Client: How does a binder grip a surface where greasy side chains lie among lysines, arginines and a few acids? My target is a PemK-like protein from Methanoregulaceae: MSRYRKGDVILARIRISERGMAKIRPAVVIATLGEDLLLYPISHTPSWDQASVPLSLNDFIEGGLDILDDSHILTGQAVKISMSEVLGKKGRLSGPAMEILPTLTGP

The starting binder is a nanobody: EVQLVESGGGLVQPGRSLTLSCAASGFLLSSYVAGWYRQAPGKQRELVAAIAQEQTFYADSVKGRFTISRDNAKNSIYLQMNSLRPEDTALYYCAAYDLATDTDYWGQGTQVTVSS

Backbone model:
């Protein structure tokens, strides 16, 4: 059983762009896929050329990040990582906060 | 003024150990995701280890051999590198990442050379 579940907010090593450096970044767990996690990254900078959803401390039911205002869930930039890339859990989003996020469905 | 200063690099034989140190000034390192990156000649800079509060991360290539730690009283992080291999040869950078601003701060690096 996965240590992480949908709605958890984690820190993990994530590469957002193909040429960018992989860095420890916050992200929302969208799904568990065996030993992998499907994530939306969280950033202070909104993705104005891709979909993003504002995030505040009021959206957490457990824990939180040291980021406050001006954070965004980058719903247009889903990434898949191995659980070995996870540094740890920082919190968990509320049901309502998760409900406004796109559901990833595909082949 | 924000600064990160690495020390402890050097020339060392395979199988031996080194401890790198990084002292921060101008900010509290404990408020950031702090870590060690390395860059070998002709390769991209890669994350080696990171620490955020009580949580740590290690690249697969160093798990079990390297240990990151933080001393908040000295505003410093350390990298204990055991069982060193020639492929660990690189310029090692201390870095601090501010989640609130997506800003990285970098030291100038300390060279580690593992060679017989």
């Amino acid at each position: 059983m996965s240590r992480y579940r949908k709605g958890d907010v984690i820190l993990a090593r994530i590469r957002i762009s193909e040429r960018g450096m992989a860095k420890i970044r916050p992200a929302v767990v969208i799904a568990t896929l065996g030993e992998d996690l499907l994530l939306y990254p969280i950033s202070h900078t909104p993705s104005w050329d891709q979909a993003s959803v504002p995030l505040s401390l009021n959206d957490f039911i457990e824990g939180g990040l040291d980021i406050l205002d001006d954070s965004h869930i980058l719903t247009g930039q889903a990434v898949k990582i191995s659980m070995s890339e996870v540094l740890g859990k920082k919190g968990r989003l509320s049901g309502p906060a998760m409900e406004i996020l796109p559901t990833l469905t595909g082949p | 003024e924000v600064q990160l200063v690495e020390s402890g690099g050097g020339l060392v034989q395979p199988g031996r150990s080194l401890t790198l140190s990084c002292a921060a000034s101008g900010f509290l390192l404990s408020s950031y995701v702090a870590g060690w990156y390395r860059q070998a000649p002709g390769k991209q800079r890669e994350l080696v280890a990171a620490i955020a509060q009580e949580q740590t991360f290690y690249a697969d290539s160093v798990k079990g051999r390297f240990t990151i730690s933080r001393d908040n009283a000295k505003n410093s992080i350390y990298l204990q590198m055991n069982s060193l291999r020639p492929e660990d040869t690189a310029l090692y950078y201390c870095a601090a990442y501010d989640l609130a601003t997506d800003t990285d701060y970098w030291g100038q690096g300390t060279q580690v050379t593992v060679s017989s």

Consultant: It has to cover nonpolar surface without stranding charges away from water or a partner. All structures and outcomes here come from modeling, so each verdict on binding is a prediction and not a measurement. Numbering runs sequentially along each chain and follows no antibody scheme.

Client: The first candidate has Tyr97Val, in the binder's CDR3 loop. What happens?

Consultant: The starting design, our initial incumbent, cannot be placed reliably on the target, so Tyr97 has no assignable partners. Predicted binding is reduced. The variant's placement is also uncertain, leaving the loss unexplained.

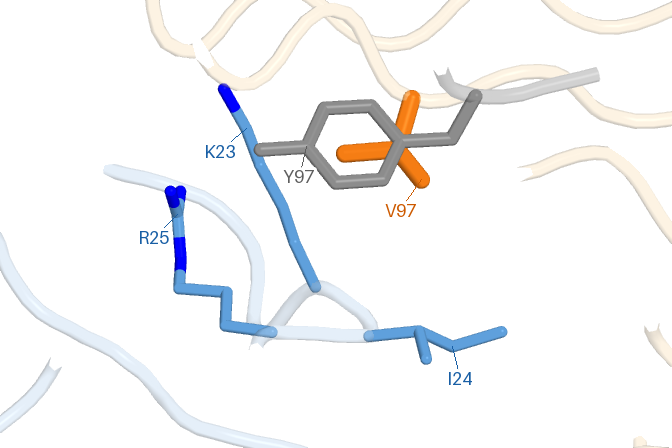
Tyr97Val, with the old side chain gray, the new one orange, and target Lys23, Ile24 and Arg25 blue. The close-ups each come from a single predicted structure, whose polar contacts are dashed; a bond that most other predictions lack is treated as absent in the text.

Client: What about Leu99Asp, in the same loop?

Consultant: Leu99's partners are likewise unknown. This candidate underperforms in silico. It has no dependable pose either, so a dislike of charge here is only a guess.

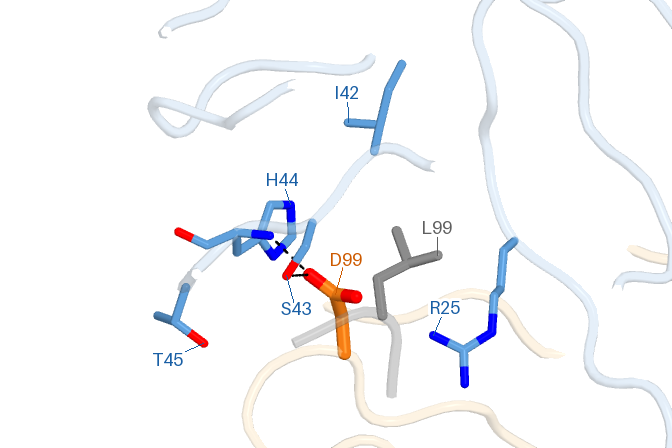
Leu99Asp near target Arg25, Ser43 and His44, with the old binder laid onto the new pose.

Client: And Leu99Val?

Consultant: This shortens the same unplaced leucine while keeping it nonpolar. Computed binding goes down, and leucine stays. Reach may matter, though there are no trustworthy contacts to confirm that.

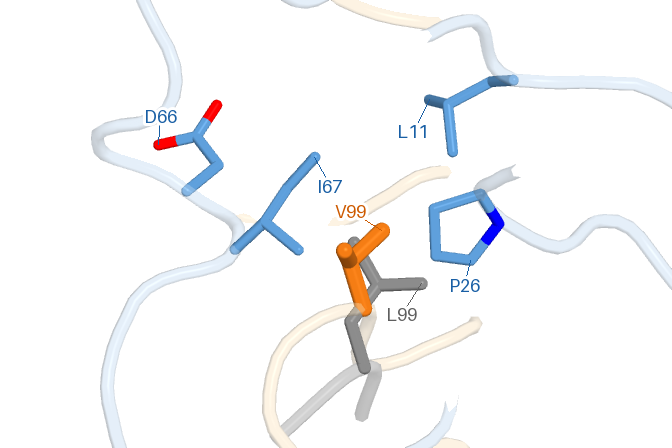
Leu99Val with target Leu11, Pro26, Asp66 and Ile67.

Client: How does Ser31Tyr fare, in CDR1?

Consultant: A small hydroxyl side chain with no established partner becomes a large aromatic one. The predicted effect is negative. With the complex still poorly defined, no contact accounts for it.

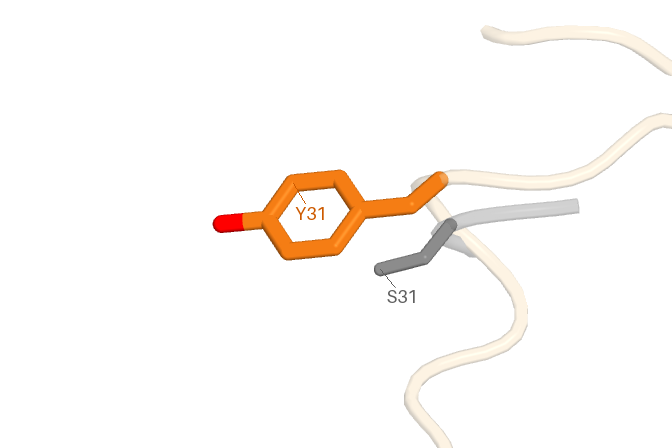
Ser31Tyr, with no target residue close enough to be drawn.

Client: What does Gln53Asp do in CDR2?

Consultant: It exchanges a neutral amide, again without known contacts, for a shorter acid. Predicted binding is greatly improved, and this candidate becomes the incumbent. The binder now takes a credible position, with Asp53 forming a salt bridge to target Lys90. That charge pair probably helps fix its orientation.

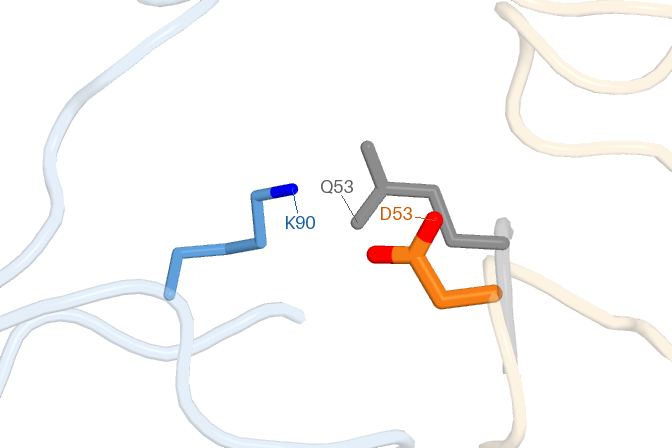
Gln53Asp with target Lys90.

Client: With Asp53 in place, what about Tyr97Asp?

Consultant: Binder Tyr97 only grazes target Lys23, Ile24 and Pro26. Predicted binding is essentially unchanged, so tyrosine stays. Aspartate just brushes Lys23 and Ile24, suggesting that neither side chain contributes much in this design.

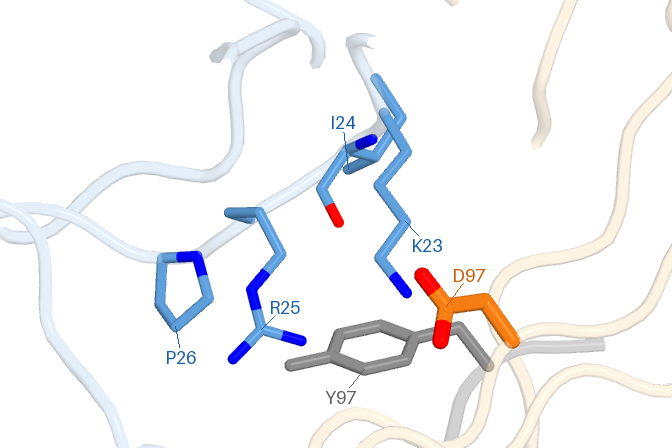
Tyr97Asp with target Lys23, Ile24, Arg25 and Pro26.

Client: And Asp102Thr, further along CDR3?

Consultant: In the incumbent, Asp102 hydrogen-bonds to target Ser43. The replacement is expected to reduce affinity sharply. No reliable pose survives. Threonine can also form hydrogen bonds, so the carboxylate's charge or geometry seems to be what counts.

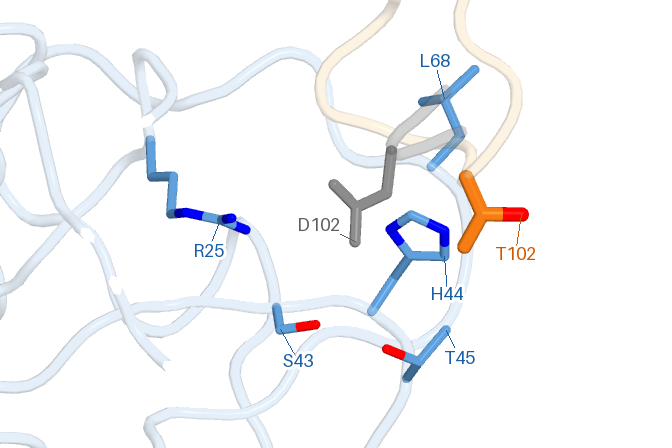
Asp102Thr with target Arg25, Ser43, His44 and Thr45.

Client: What comes of Ala59Leu, in CDR2?

Consultant: Ala59 makes only glancing contact with target Arg13. Computed binding holds about level, and alanine is retained. Leucine likewise just skims Arg13. Elsewhere, binder Leu99 gains contact with target Ile67, and binder Ala100 a backbone hydrogen bond to target His44, without evident net benefit.

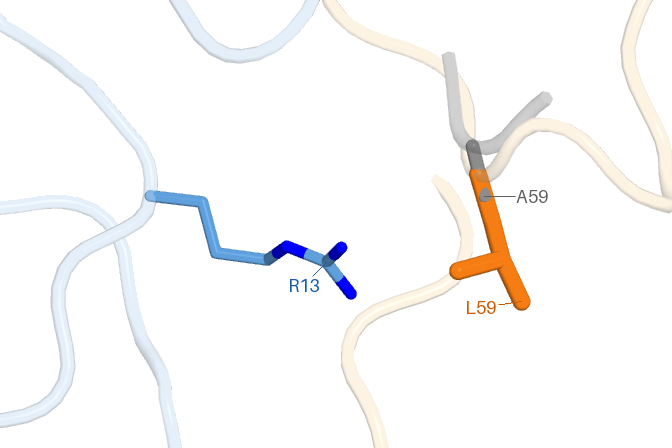
Ala59Leu with target Arg13.

Client: How about Leu99Tyr?

Consultant: Leu99 now rests against target Leu11 and Pro26. The tyrosine candidate outperforms the incumbent in silico and takes its place, carrying Asp53 along. Tyr99 keeps both contacts and also reaches target Leu65, so the larger ring plausibly covers this nonpolar patch more fully. That fits the earlier losses with the smaller valine and aspartate.

Other contacts shift too. Binder Tyr97 settles against target Lys23 and Ile24, and the Ala100 backbone bonds to target His44, while binder Asp104 loses its packing against Lys23.

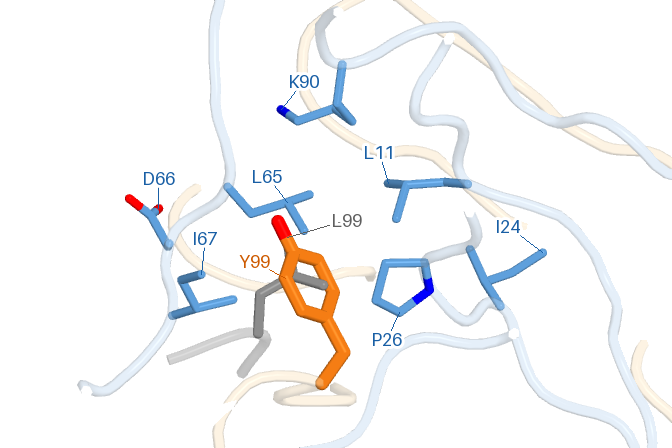
Leu99Tyr with target Leu11, Pro26, Leu65 and their neighbors.

Client: Next door, what does Ala100Arg do?

Consultant: Ala100 has that backbone hydrogen bond to target His44. The predicted effect is neutral, so the incumbent stands. Arginine lies against target Asp66 instead, but the opposite charges form no modeled salt bridge. One modest contact may simply substitute for another.

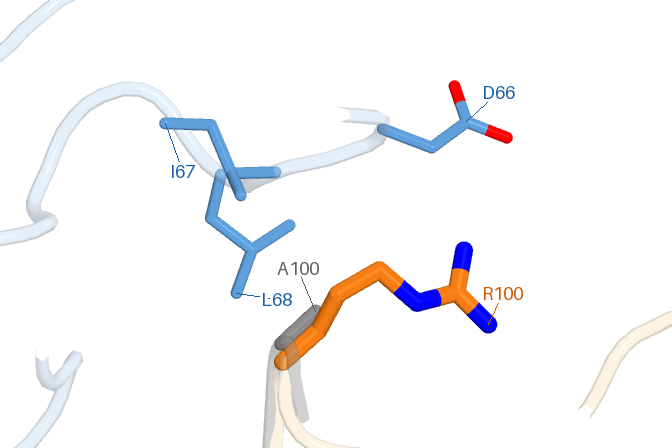
Ala100Arg with target Asp66, Ile67 and Leu68.

Client: And Phe57Tyr, back in CDR2?

Consultant: Phe57 nestles among target Arg13, Ile24, Glu85 and Leu87. This candidate performs on a par with the incumbent in silico and is not carried forward. Tyrosine keeps those contacts and adds a hydrogen bond to Glu85, which perhaps only repays the cost of taking both polar groups away from water.

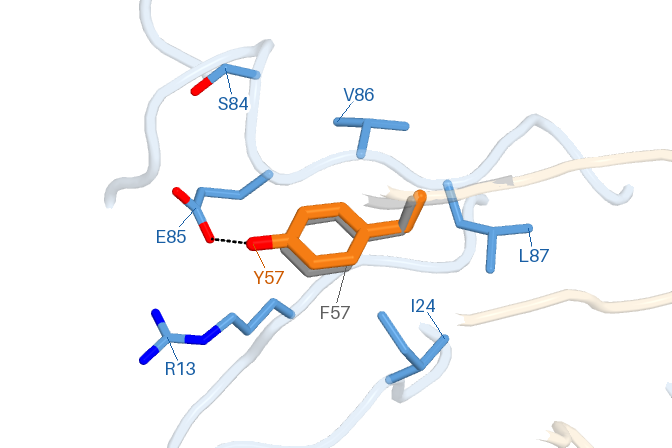
Phe57Tyr with target Arg13, Ile24, Glu85 and Leu87.

Client: What happens with Asp102Lys?

Consultant: In the current incumbent, Asp102 forms salt bridges with target Lys23 and Arg25. Computed binding goes down steeply. The binder loses its defined placement, probably because lysine brings repulsion where there was attraction. Since neutral threonine also does badly, the acid itself appears to be needed.

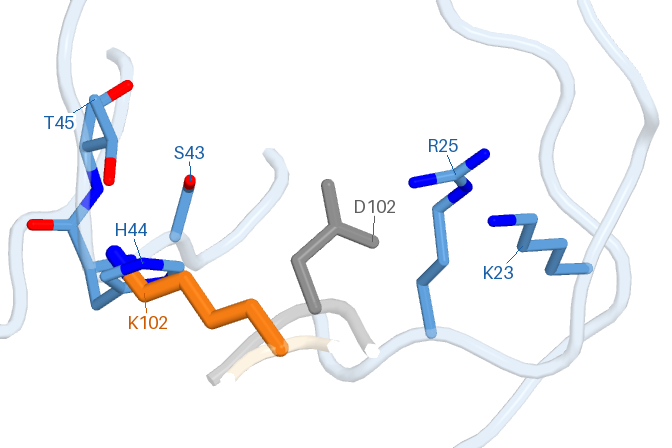
Asp102Lys laid onto the earlier design's pose, with target Lys23, Arg25 and Ser43.

Client: And with Tyr99Lys?

Consultant: Tyr99 covers target Leu11, Pro26 and Leu65. The predicted effect is strongly negative. The variant cannot be positioned with confidence. Lysine is long, but its flexible chain and charged tip are presumably a poor substitute for a broad ring on nonpolar surface.

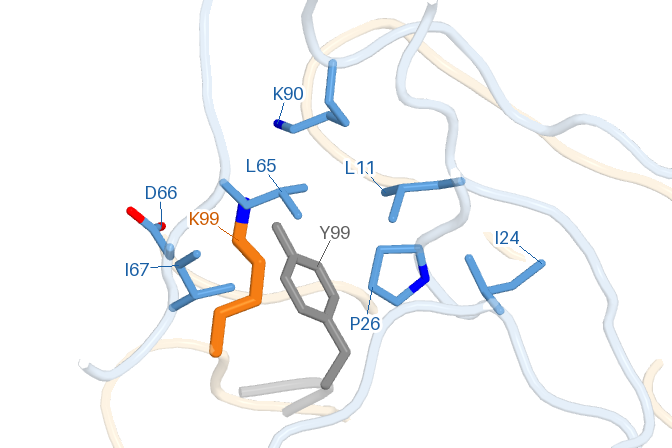
Tyr99Lys laid onto the earlier design's pose, with target Leu11, Pro26 and Leu65.

Client: What about Ala100Ser?

Consultant: Alanine meets target His44 through its backbone. Predicted binding is about the same, and alanine remains. Serine instead sits against target Ile67. With alanine, serine and arginine faring alike, this side chain seems to matter little.

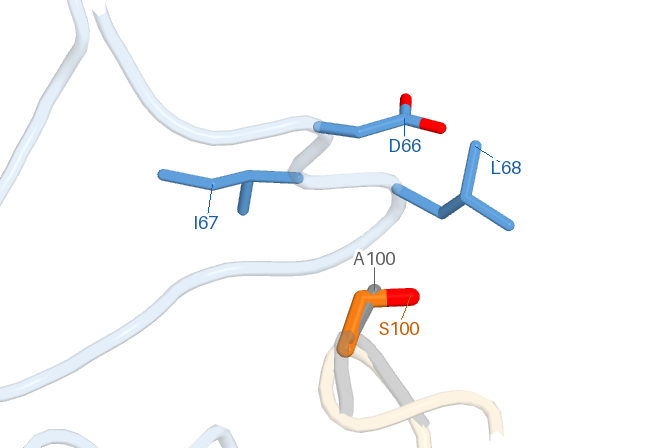
Ala100Ser with target Asp66, Ile67 and Leu68.

Client: How does Phe57Val compare?

Consultant: It removes the ring that touches target Arg13, Ile24, Glu85 and Leu87. The candidate underperforms by a wide margin in silico. No convincing complex remains, likely because a short, branched side chain cannot span those residues.

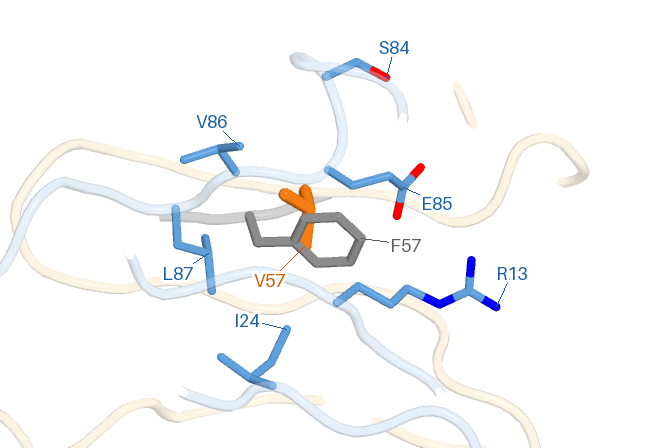
Phe57Val with target Arg13, Ile24, Glu85 and Leu87.

Client: And Phe57Trp?

Consultant: This enlarges the ring amid those same target residues. Expected affinity hardly moves, so phenylalanine stays. Tryptophan keeps target Arg13, Glu85 and Leu87 and hydrogen-bonds to the backbone of Ser84, but gives up Ile24.

Binder Ala52 also loses contact with target Leu87, and binder Ala100 its bond to His44, while binder Asp60 no longer sits close to the like charge of target Glu85. The gains and losses may roughly cancel.

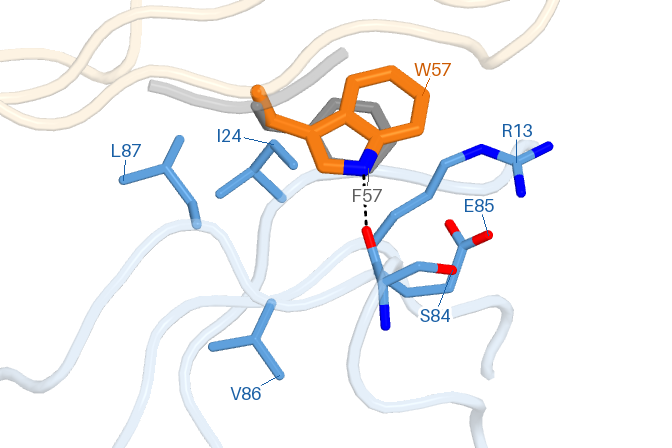
Phe57Trp with target Arg13, Ile24, Ser84, Glu85 and Leu87.

Client: Which design ranks highest overall?

Consultant: The one combining Gln53Asp and Leu99Tyr: EVQLVESGGGLVQPGRSLTLSCAASGFLLSSYVAGWYRQAPGKQRELVAAIADEQTFYADSVKGRFTISRDNAKNSIYLQMNSLRPEDTALYYCAAYDYATDTDYWGQGTQVTVSS

Its predicted binding is far better than the starting design's, although confidence in the modeled interface is only moderate.

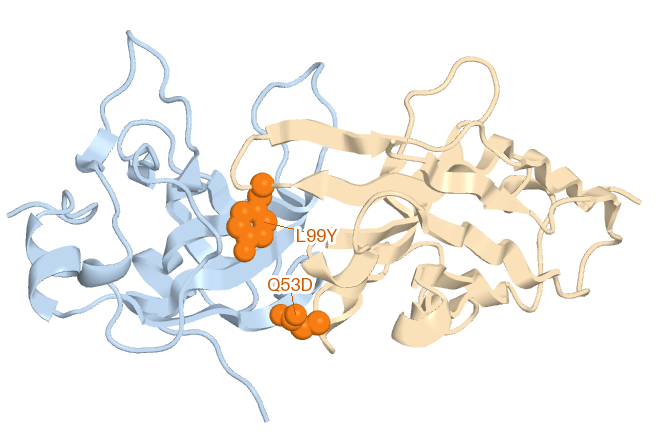
The whole final complex, with the target pale blue, the binder pale orange, and the Gln53Asp and Leu99Tyr side chains as orange spheres.

Client: So what does this target want from a binder?

Consultant: The predictions favor acids facing its basic residues: binder Asp53 against target Lys90, and binder Asp102 against target Lys23 and Arg25. They also favor aromatic rings on its nonpolar patches. That means tyrosine at binder position 99, over Leu11, Pro26 and Leu65, and phenylalanine, tyrosine or tryptophan at position 57, beside Arg13 and Leu87.

In the model, binder Val33, Leu47 and Ala50 also surround target Ile24, framework residues Tyr37, Arg45 and Trp106 contact target Met21, and binder Asp104 forms a salt bridge with target Lys23. No replacement tests how much these contribute.

Binder positions 59 and 100 tolerate the alternatives tried, and an extra hydrogen bond from position 57 brings no predicted gain. Valine at 97 and tyrosine at 31 are disfavored in the starting design, for unclear reasons. Above all, the predictions argue against removing or reversing the charge at 102, shrinking the ring at 57 to valine, or putting a small or charged side chain at 99.